# Reading a minibinder's interface with lumazine synthase

A phenylalanine projects from a helix of bacterial 6,7-dimethyl-8-ribityllumazine synthase, an enzyme of riboflavin biosynthesis, and the starting 63-residue minibinder gathered a loop and two helices around it.

Target: MTSTDTTSSKQTVAFIQACWHRDIVDRCKESFQKEMSSRSDINVECFEVAGAFEIPLHAKLLAQTGKYAAIVGAGLVTNSGIYRHEYVAQAVVSGLMQVQLETTTPVFSVVLTPHNFHNSEEHISFFREHFVVKGAEAASACISTLASLAKLKA

Starting binder: SSYLGFDGRDQALEDEFMRFLAELKYLLKNGRVADAERFIRENPAIADYAKPMVELYFRRYAQ

Predicted starting complex, target first:
């Protein structure tokens, strides 16, 4: 049976970012927003959280509302000299995977964990540009996944 | 995929970026401006990726 849906049924995606390194991570948000608006009519709602550890809980709560077709979590996790940043980022990514499976809501992770992050002009420039690329990739993955899921539910 | 983190390809790109800038800086600090310009032309993708740093290096080192 073909649908005759006359309502403008816009999907909404949540973009959640950690507030650390905002000057870098905002490039991901901006790129994601730009790509989503140029290639879809999907609405993007943005959220900012205190740190990377807060991303999975917010993703779960947002997914549980039923308002979001997908969720993106973005952050830059760097070492502080005392902590193993790889383990912090792995815990966040694992948490996001769990949210996806528990809520059956696609969750995309742009939580980057460079091996060595130096507060140098070169590293900052690299990660500013790299987050632009990752934001666009997340948008492409999001659009493709939502289209695939629509076919599955049809 | 739903995971778009930092993997070996991302690390390789970071390494290429840093090697490119190191060589560019070396050429400019040694007054080899024409060699630096050729090096950029020979590496267009990474040079574009690093454009803000390329511009800064010329201002700073290409006296």
């Amino acid at each position: 049976m073909t649908s005759t849906d006359t309502t403008s049924s816009k999907q909404t995606v949540a973009f959640i970012q950690a507030c650390w390194h905002r000057d870098i991570v905002d490039r991901c948000k901006e790129s994601f927003q730009k790509e989503m608006s140029s290639r879809s009519d999907i609405n993007v709602e943005c959220f900012e959280v205190a740190g990377a550890f807060e991303i999975p809980l917010h993703a779960k709560l947002l997914a549980q509302t039923g308002k979001y077709a997908a969720i993106v979590g973005a952050g830059l996790v760097t070492n502080s000299g005392i902590y193993r940043h790889e383990y912090v980022a792995q815990a966040v990514v694992s948490g996001l995977m769990q949210v996806q499976l528990e809520t059956t809501t696609p969750v995309f992770s742009v939580v980057l964990t460079p091996h060595n992050f130096h507060n140098s002009e070169e590293h900052i420039s690299f990660f500013r540009e790299h987050f632009v690329v990752k934001g666009a990739e997340a948008a492409s993955a999001c659009i493709s996944t939502l289209a695939s899921l629509a076919k599955l539910k049809a | 995929s739903s995971y778009l983190g930092f993997d070996g390809r991302d690390q390789a790109l970071e390494d290429e970026f840093m090697r490119f800038l190191a060589e560019l800086k070396y050429l400019l600090k040694n007054g080899r401006v024409a060699d630096a310009e050729r090096f950029i032309r020979e590496n267009p993708a990474i040079a574009d990726y690093a454009k803000p740093m390329v511009e800064l290096y010329f201002r700073r080192y290409a006296q």

That residue was the target's Phe126. Glu122, His123, Phe127 and His130 lay close by, while a strand containing Ser109 met the binder's N-terminal loop. Below, residues numbered above 90 belong to the target and all others to the binder.

All structures and changes in binding came from computer prediction, not from measurement. Each mutant was made from, and compared with, the best design so far, called the incumbent.

## The first helix and Phe126

F17Y was predicted to destabilize the complex. Phe17, in the binder's first helix, had rested against the target's Ser125 and Phe126. Tyrosine still met Phe126 and added hydrogen bonds to Ser125 and the Phe126 backbone. Burying a hydroxyl costs it its bonds to water, which the new ones may not have repaid. The starting design stayed the incumbent.

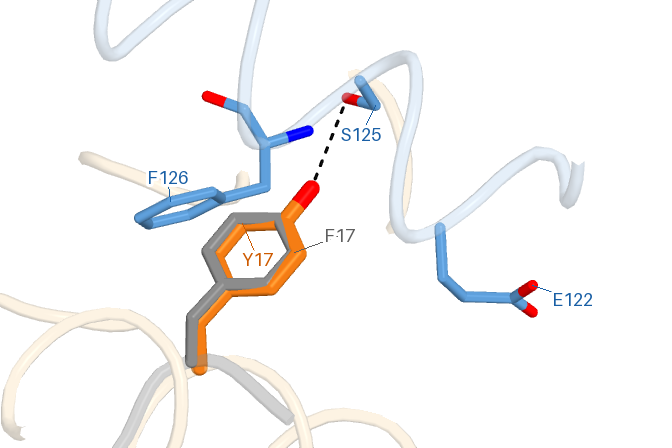
F17Y beside the target's Glu122, Ser125 and Phe126, with the old side chain gray, the new one orange and target residues blue. These views use one predicted model apiece and draw its polar contacts as dashes; the discussion ignores those that don't recur across predictions.

E14F, one turn earlier, was predicted to stabilize the complex. Glu14 had held a charged side chain against the target's Phe126 and Phe127. Phenylalanine kept both neighbors and also reached His123, and an aromatic ring probably suited this cluster of rings better than a carboxylate did. The mutant became the incumbent.

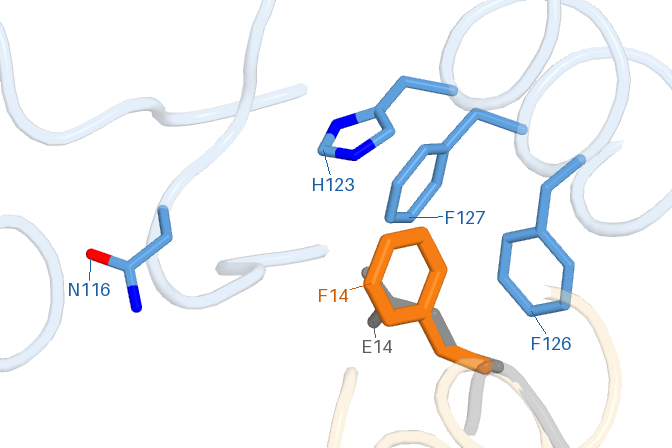
E14F with the target's Asn116, His123, Phe126 and Phe127.

## The loop and its junction with the helix

With F6L, the prediction was a less stable complex. Phe6, in the binder's N-terminal loop, had nestled among Leu112, Thr113, Pro114, Phe127 and His130, whereas leucine only grazed the 112–114 stretch. Further along, Tyr3 left Val93, and Leu4 lost both Val110 and its backbone hydrogen bond to Ser109. The ring therefore seemed to anchor the loop, and it was kept.

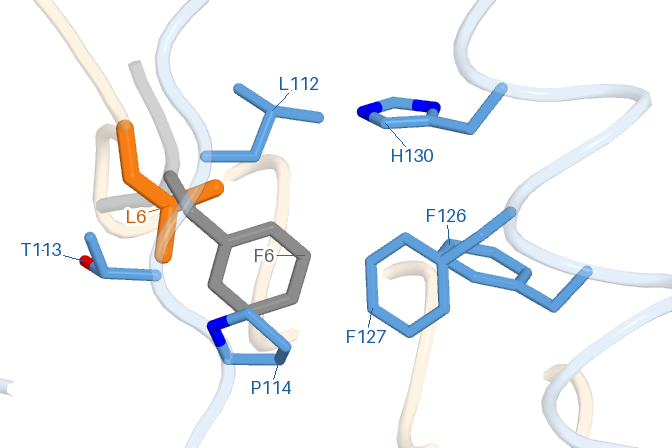
F6L among the target's Leu112, Thr113, Pro114, Phe126, Phe127 and His130.

Q11S was predicted to destabilize the complex greatly and was discarded. Gln11, early in the first helix, had only brushed the target's His115, and serine actually sat more snugly against it. These contacts did not explain so large a loss.

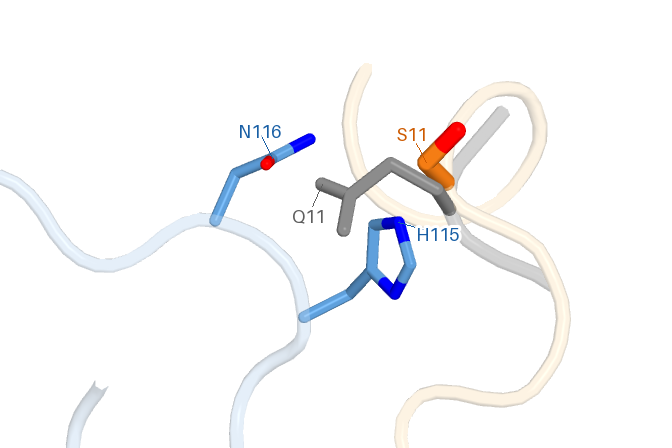
Q11S near the target's His115 and Asn116, with the old binder laid onto the new pose.

## The strand edge and the first helix

The combination S2N+F17Y+E37R was predicted to stabilize the complex. Ser2 had skimmed the target's strand. Asn2, whose amide can both donate and accept, hydrogen-bonded to Gln100 and the Val107 backbone, lay against Phe108 and paired its own backbone with Ser109. Tyr17 now bonded to the backbones of Glu122 and Phe126, while position 37, in the second helix, had no lasting target contact before or after.

Asn2 was a plausible source of the gain, especially as F17Y alone had fared worse earlier, but no mutant isolated it. All three substitutions entered the incumbent.

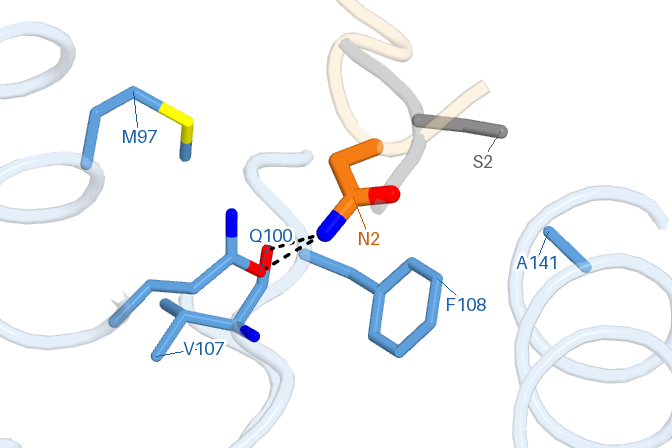
S2N with the target's Met97, Gln100, Val107, Phe108 and Ala141.

For S1L+Q11S+F14E, a large destabilization was predicted. Leu1 settled against Phe108 and Ser11 against His115, while Glu14 abandoned the aromatic cluster for Pro114 and His115. The binder shifted, gaining hydrogen bonds to the Thr113 backbone and His130 but losing those at Asn2. The result agreed with earlier comparisons at positions 11 and 14, although blame could not be apportioned. The incumbent stood.

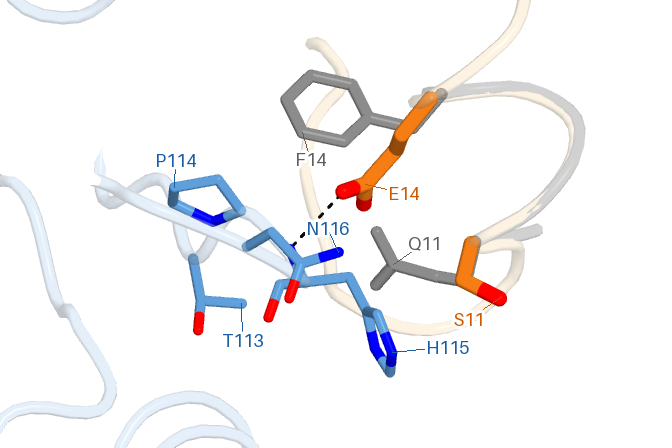
F14E and Q11S near the target's Thr113, Pro114, His115 and Asn116, with the old binder laid onto the new pose.

## Around His130

D10G was predicted to destabilize the complex. Asp10, in the first helix, had made a hydrogen bond to the target's His130 and a salt bridge with Lys134. Glycine could make neither, and it also tends to loosen helices. In the loop, the backbone bond to Lys134 passed from Gly5 to Leu4, and Phe6 lost Phe126. Aspartate was retained.

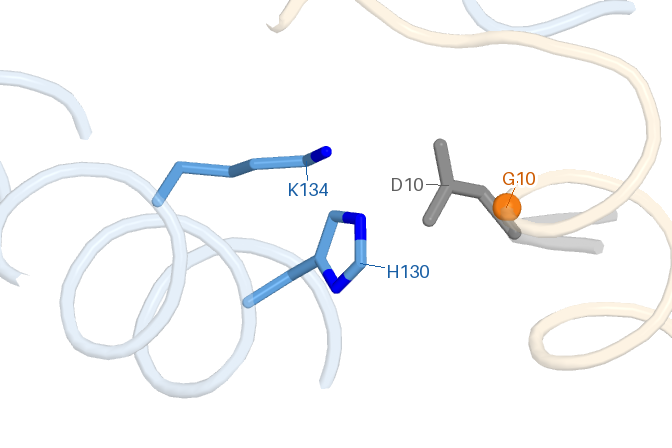
D10G beside the target's His130 and Lys134.

A less stable complex was predicted for F6E. Where the ring had filled the hollow between the 112–114 loop and the target's helix, glutamate found no lasting partner, and Leu4 lost its pairing with Ser109. A carboxylate presumably preferred water to this largely nonpolar recess. The substitution was dropped.

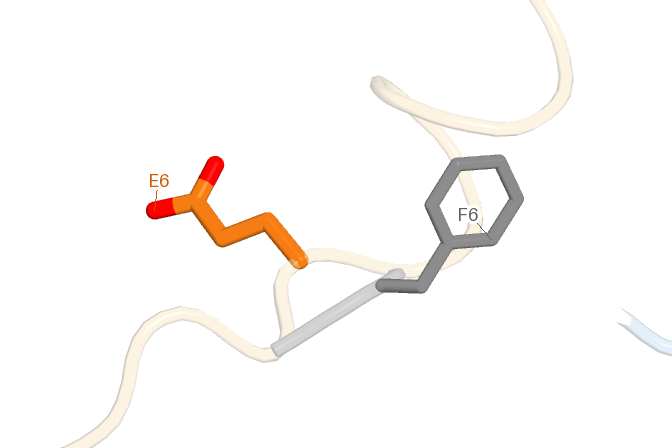
F6E, with the old binder laid onto the new pose and no target residue close enough to draw.

F6Y was predicted to stabilize the complex, and it joined the incumbent. Tyrosine kept the contacts with Leu112, Thr113, Pro114, Phe127 and His130, gave up Phe126 and showed no new hydrogen bond. Preserving the ring probably explained why it avoided the losses of leucine and glutamate, but the contacts did not reveal its advantage over phenylalanine.

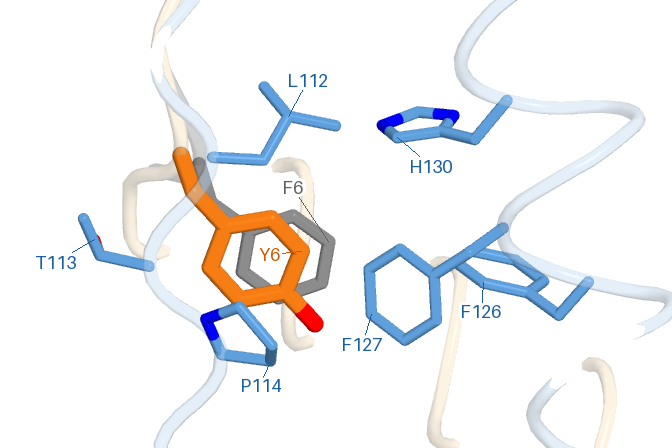
F6Y among the target's Leu112, Thr113, Pro114, Phe126, Phe127 and His130.

## Along the strand and the target's helical face

Together, N2S+L4R+M53L were predicted to destabilize the complex. Ser2 gave up the bonds to Gln100 and the strand, making a backbone bond to Lys134 instead. Leu4 had paired with Ser109 and leaned on Val110, Glu137 and Ala138, but arginine made only glancing contact with Ser109. Leu53, in the third helix, kept methionine's neighbors. The weakened grip on the strand was the likeliest cause, and nothing was carried forward.

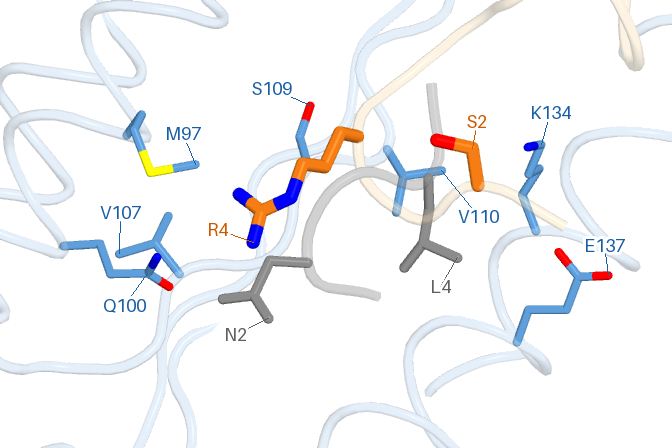
L4R and N2S with the target's Met97, Gln100, Val107, Ser109, Val110, Lys134 and Glu137.

L13M left the predicted stability essentially unchanged. Both side chains lay against the target's Phe126 from the first helix, suggesting that either nonpolar residue could cover this part of the ring. Leucine stayed.

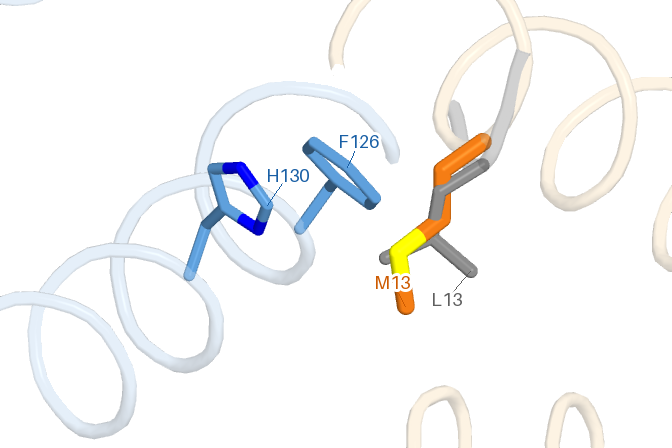
L13M beside the target's Phe126 and His130.

D10E was predicted to destabilize the complex, so Asp10 remained. Glutamate preserved the salt bridge with Lys134 and still touched His130, but no longer hydrogen-bonded to it. Read alongside D10G, this suggested that charge alone was insufficient: the shorter aspartate placed its carboxylate where it could serve both partners.

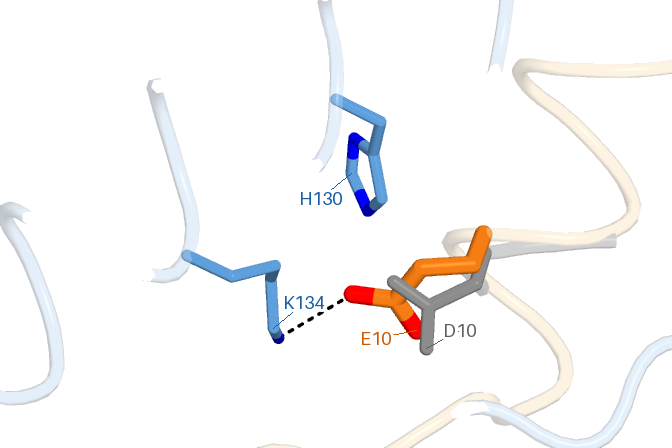
D10E beside the target's His130 and Lys134.

The mutant L4G+F14Y+K25Y was predicted to destabilize the complex severely and was set aside. Gly4 kept the backbone bond to Ser109 but had no side chain for Val110, Glu137 or Ala138. Tyr14 gained a hydrogen bond to His123 while losing Phe127, and Tyr25 lacked even lysine's faint contact with Glu122. Gly5 also released Lys134, and Tyr6 left Leu112. Lost nonpolar contact at positions 4 and 14 may both have contributed.

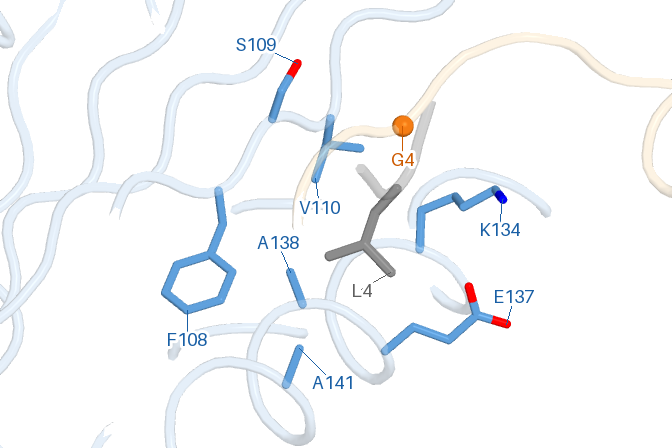
L4G with the target's Phe108, Ser109, Val110, Lys134, Glu137, Ala138 and Ala141.

## The third helix and the N-terminal loop

M53H was predicted to destabilize the complex. Histidine touched the same Glu121, Glu122 and Ser125 as methionine, but the binder's Tyr17 lost its bond to the Phe126 backbone. A rigid, polar ring may have fitted less well than a flexible chain and disturbed the tyrosine. Met53 was kept.

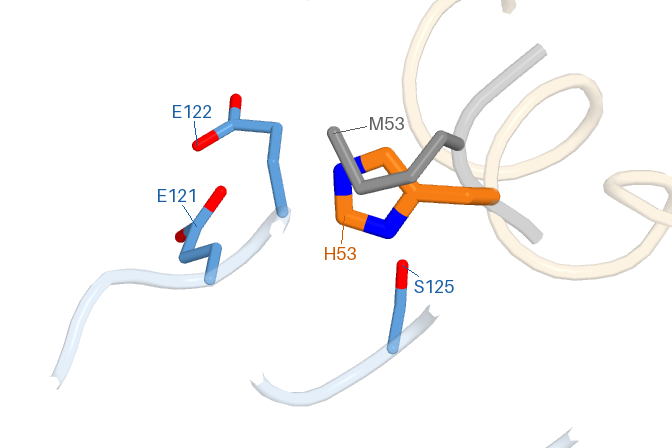
M53H against the target's Glu121, Glu122 and Ser125.

Predicted stability fell with L4F+G5S+Y6F. Phe4 kept Ser109, Glu137 and Ala138 but lost Val110, Ser5 lacked glycine's backbone bond to Lys134, and Phe6 traded Leu112 and Thr113 for Phe126. Tyr3 gained bonds to the Leu96 and Met97 backbones, yet Asn2 lost Gln100 and Val107, and Asp10 lost its bond to His130. The loop apparently rearranged at a net cost, and the incumbent was unchanged.

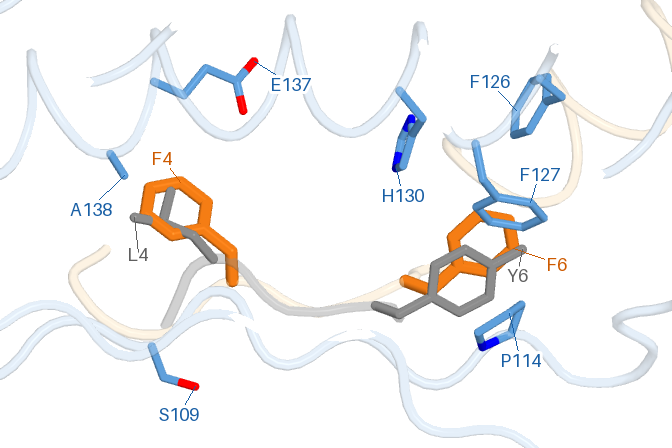
L4F and Y6F with the target's Ser109, Pro114, Phe126, Phe127, His130, Glu137 and Ala138.

Y3W+M18N+M53T was predicted to destabilize the complex markedly and was not adopted. Trp3 still met Val93. Met18, in the first helix, had covered Glu122 and His123, whereas asparagine offered only a hydrogen bond to His123. The short Thr53 scarcely reached Glu122 and Ser125. Despite new contacts elsewhere, Arg60 lost its salt bridge with Glu121, Tyr17 its bond to Phe126, and Leu4 its contact with Val110. Shortening both methionines plausibly loosened the fit around Glu122, though their effects were not separated.

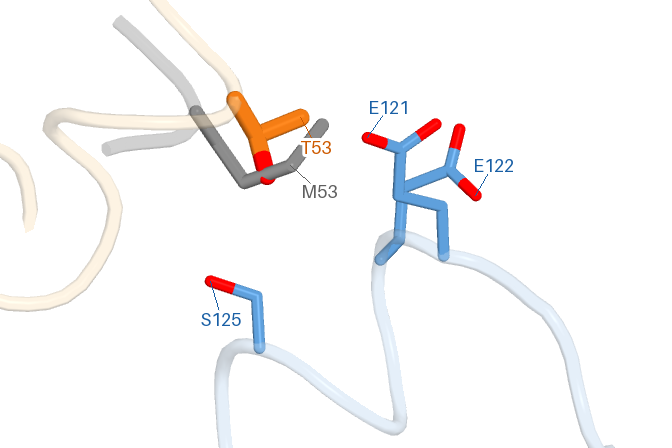
M53T near the target's Glu121, Glu122 and Ser125.

N2Q made no appreciable difference to predicted stability. Glutamine reproduced asparagine's interactions with Gln100, Val107, Phe108 and Ser109, so the end of the loop seemed able to accommodate a longer amide. Asn2 stayed.

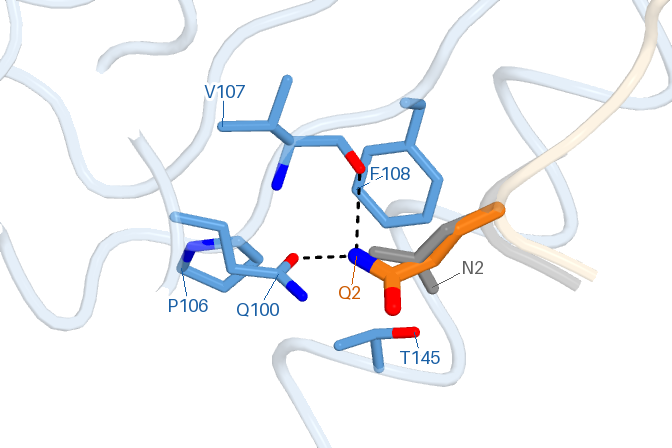
N2Q with the target's Gln100, Pro106, Val107, Phe108 and Thr145.

## What the target wants from a binder

The best design was the F6Y mutant, carrying S2N+F6Y+E14F+F17Y+E37R. It had a confidently modelled interface and was predicted to form a far more stable complex than the starting binder.

Best design: SNYLGYDGRDQALFDEYMRFLAELKYLLKNGRVADARRFIRENPAIADYAKPMVELYFRRYAQ

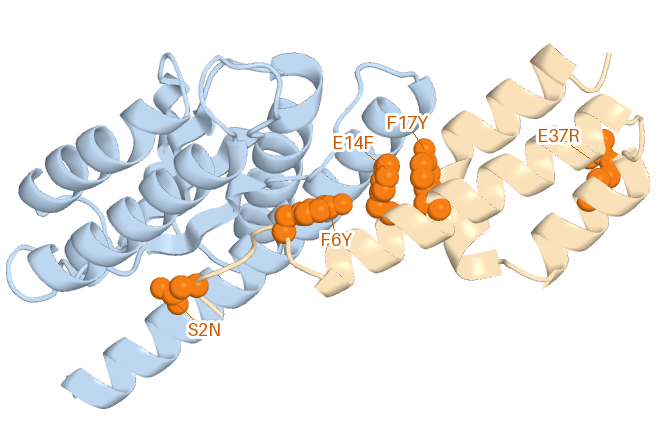
The whole final complex, with the target pale blue, the binder pale orange and side chains that differ from the start as orange spheres.

The predictions favored aromatic rings at binder positions 6 and 14: tyrosine between the target's 112–114 loop and His130, and phenylalanine against His123, Phe126 and Phe127. They also favored aspartate at 10 to join His130 and Lys134, glutamine over serine at 11, and methionine over histidine at 53. Position 13 accepted leucine or methionine.

Combined mutants gave less certain support for an amide at 2, leucine at 4 and glycine at 5 to hold the loop along the strand, and for methionine at 18. Neither Tyr17 nor Arg37 showed a benefit of its own. Tyr49, Tyr57 and Arg60 added polar contacts with His130, Glu122 and Glu121, respectively, but were never varied.

The changes to avoid, by these predictions, were putting a carboxylate at 6 or 14, removing the ring at 6, lengthening or removing the side chain at 10, and giving up close nonpolar contact for an extra hydrogen bond.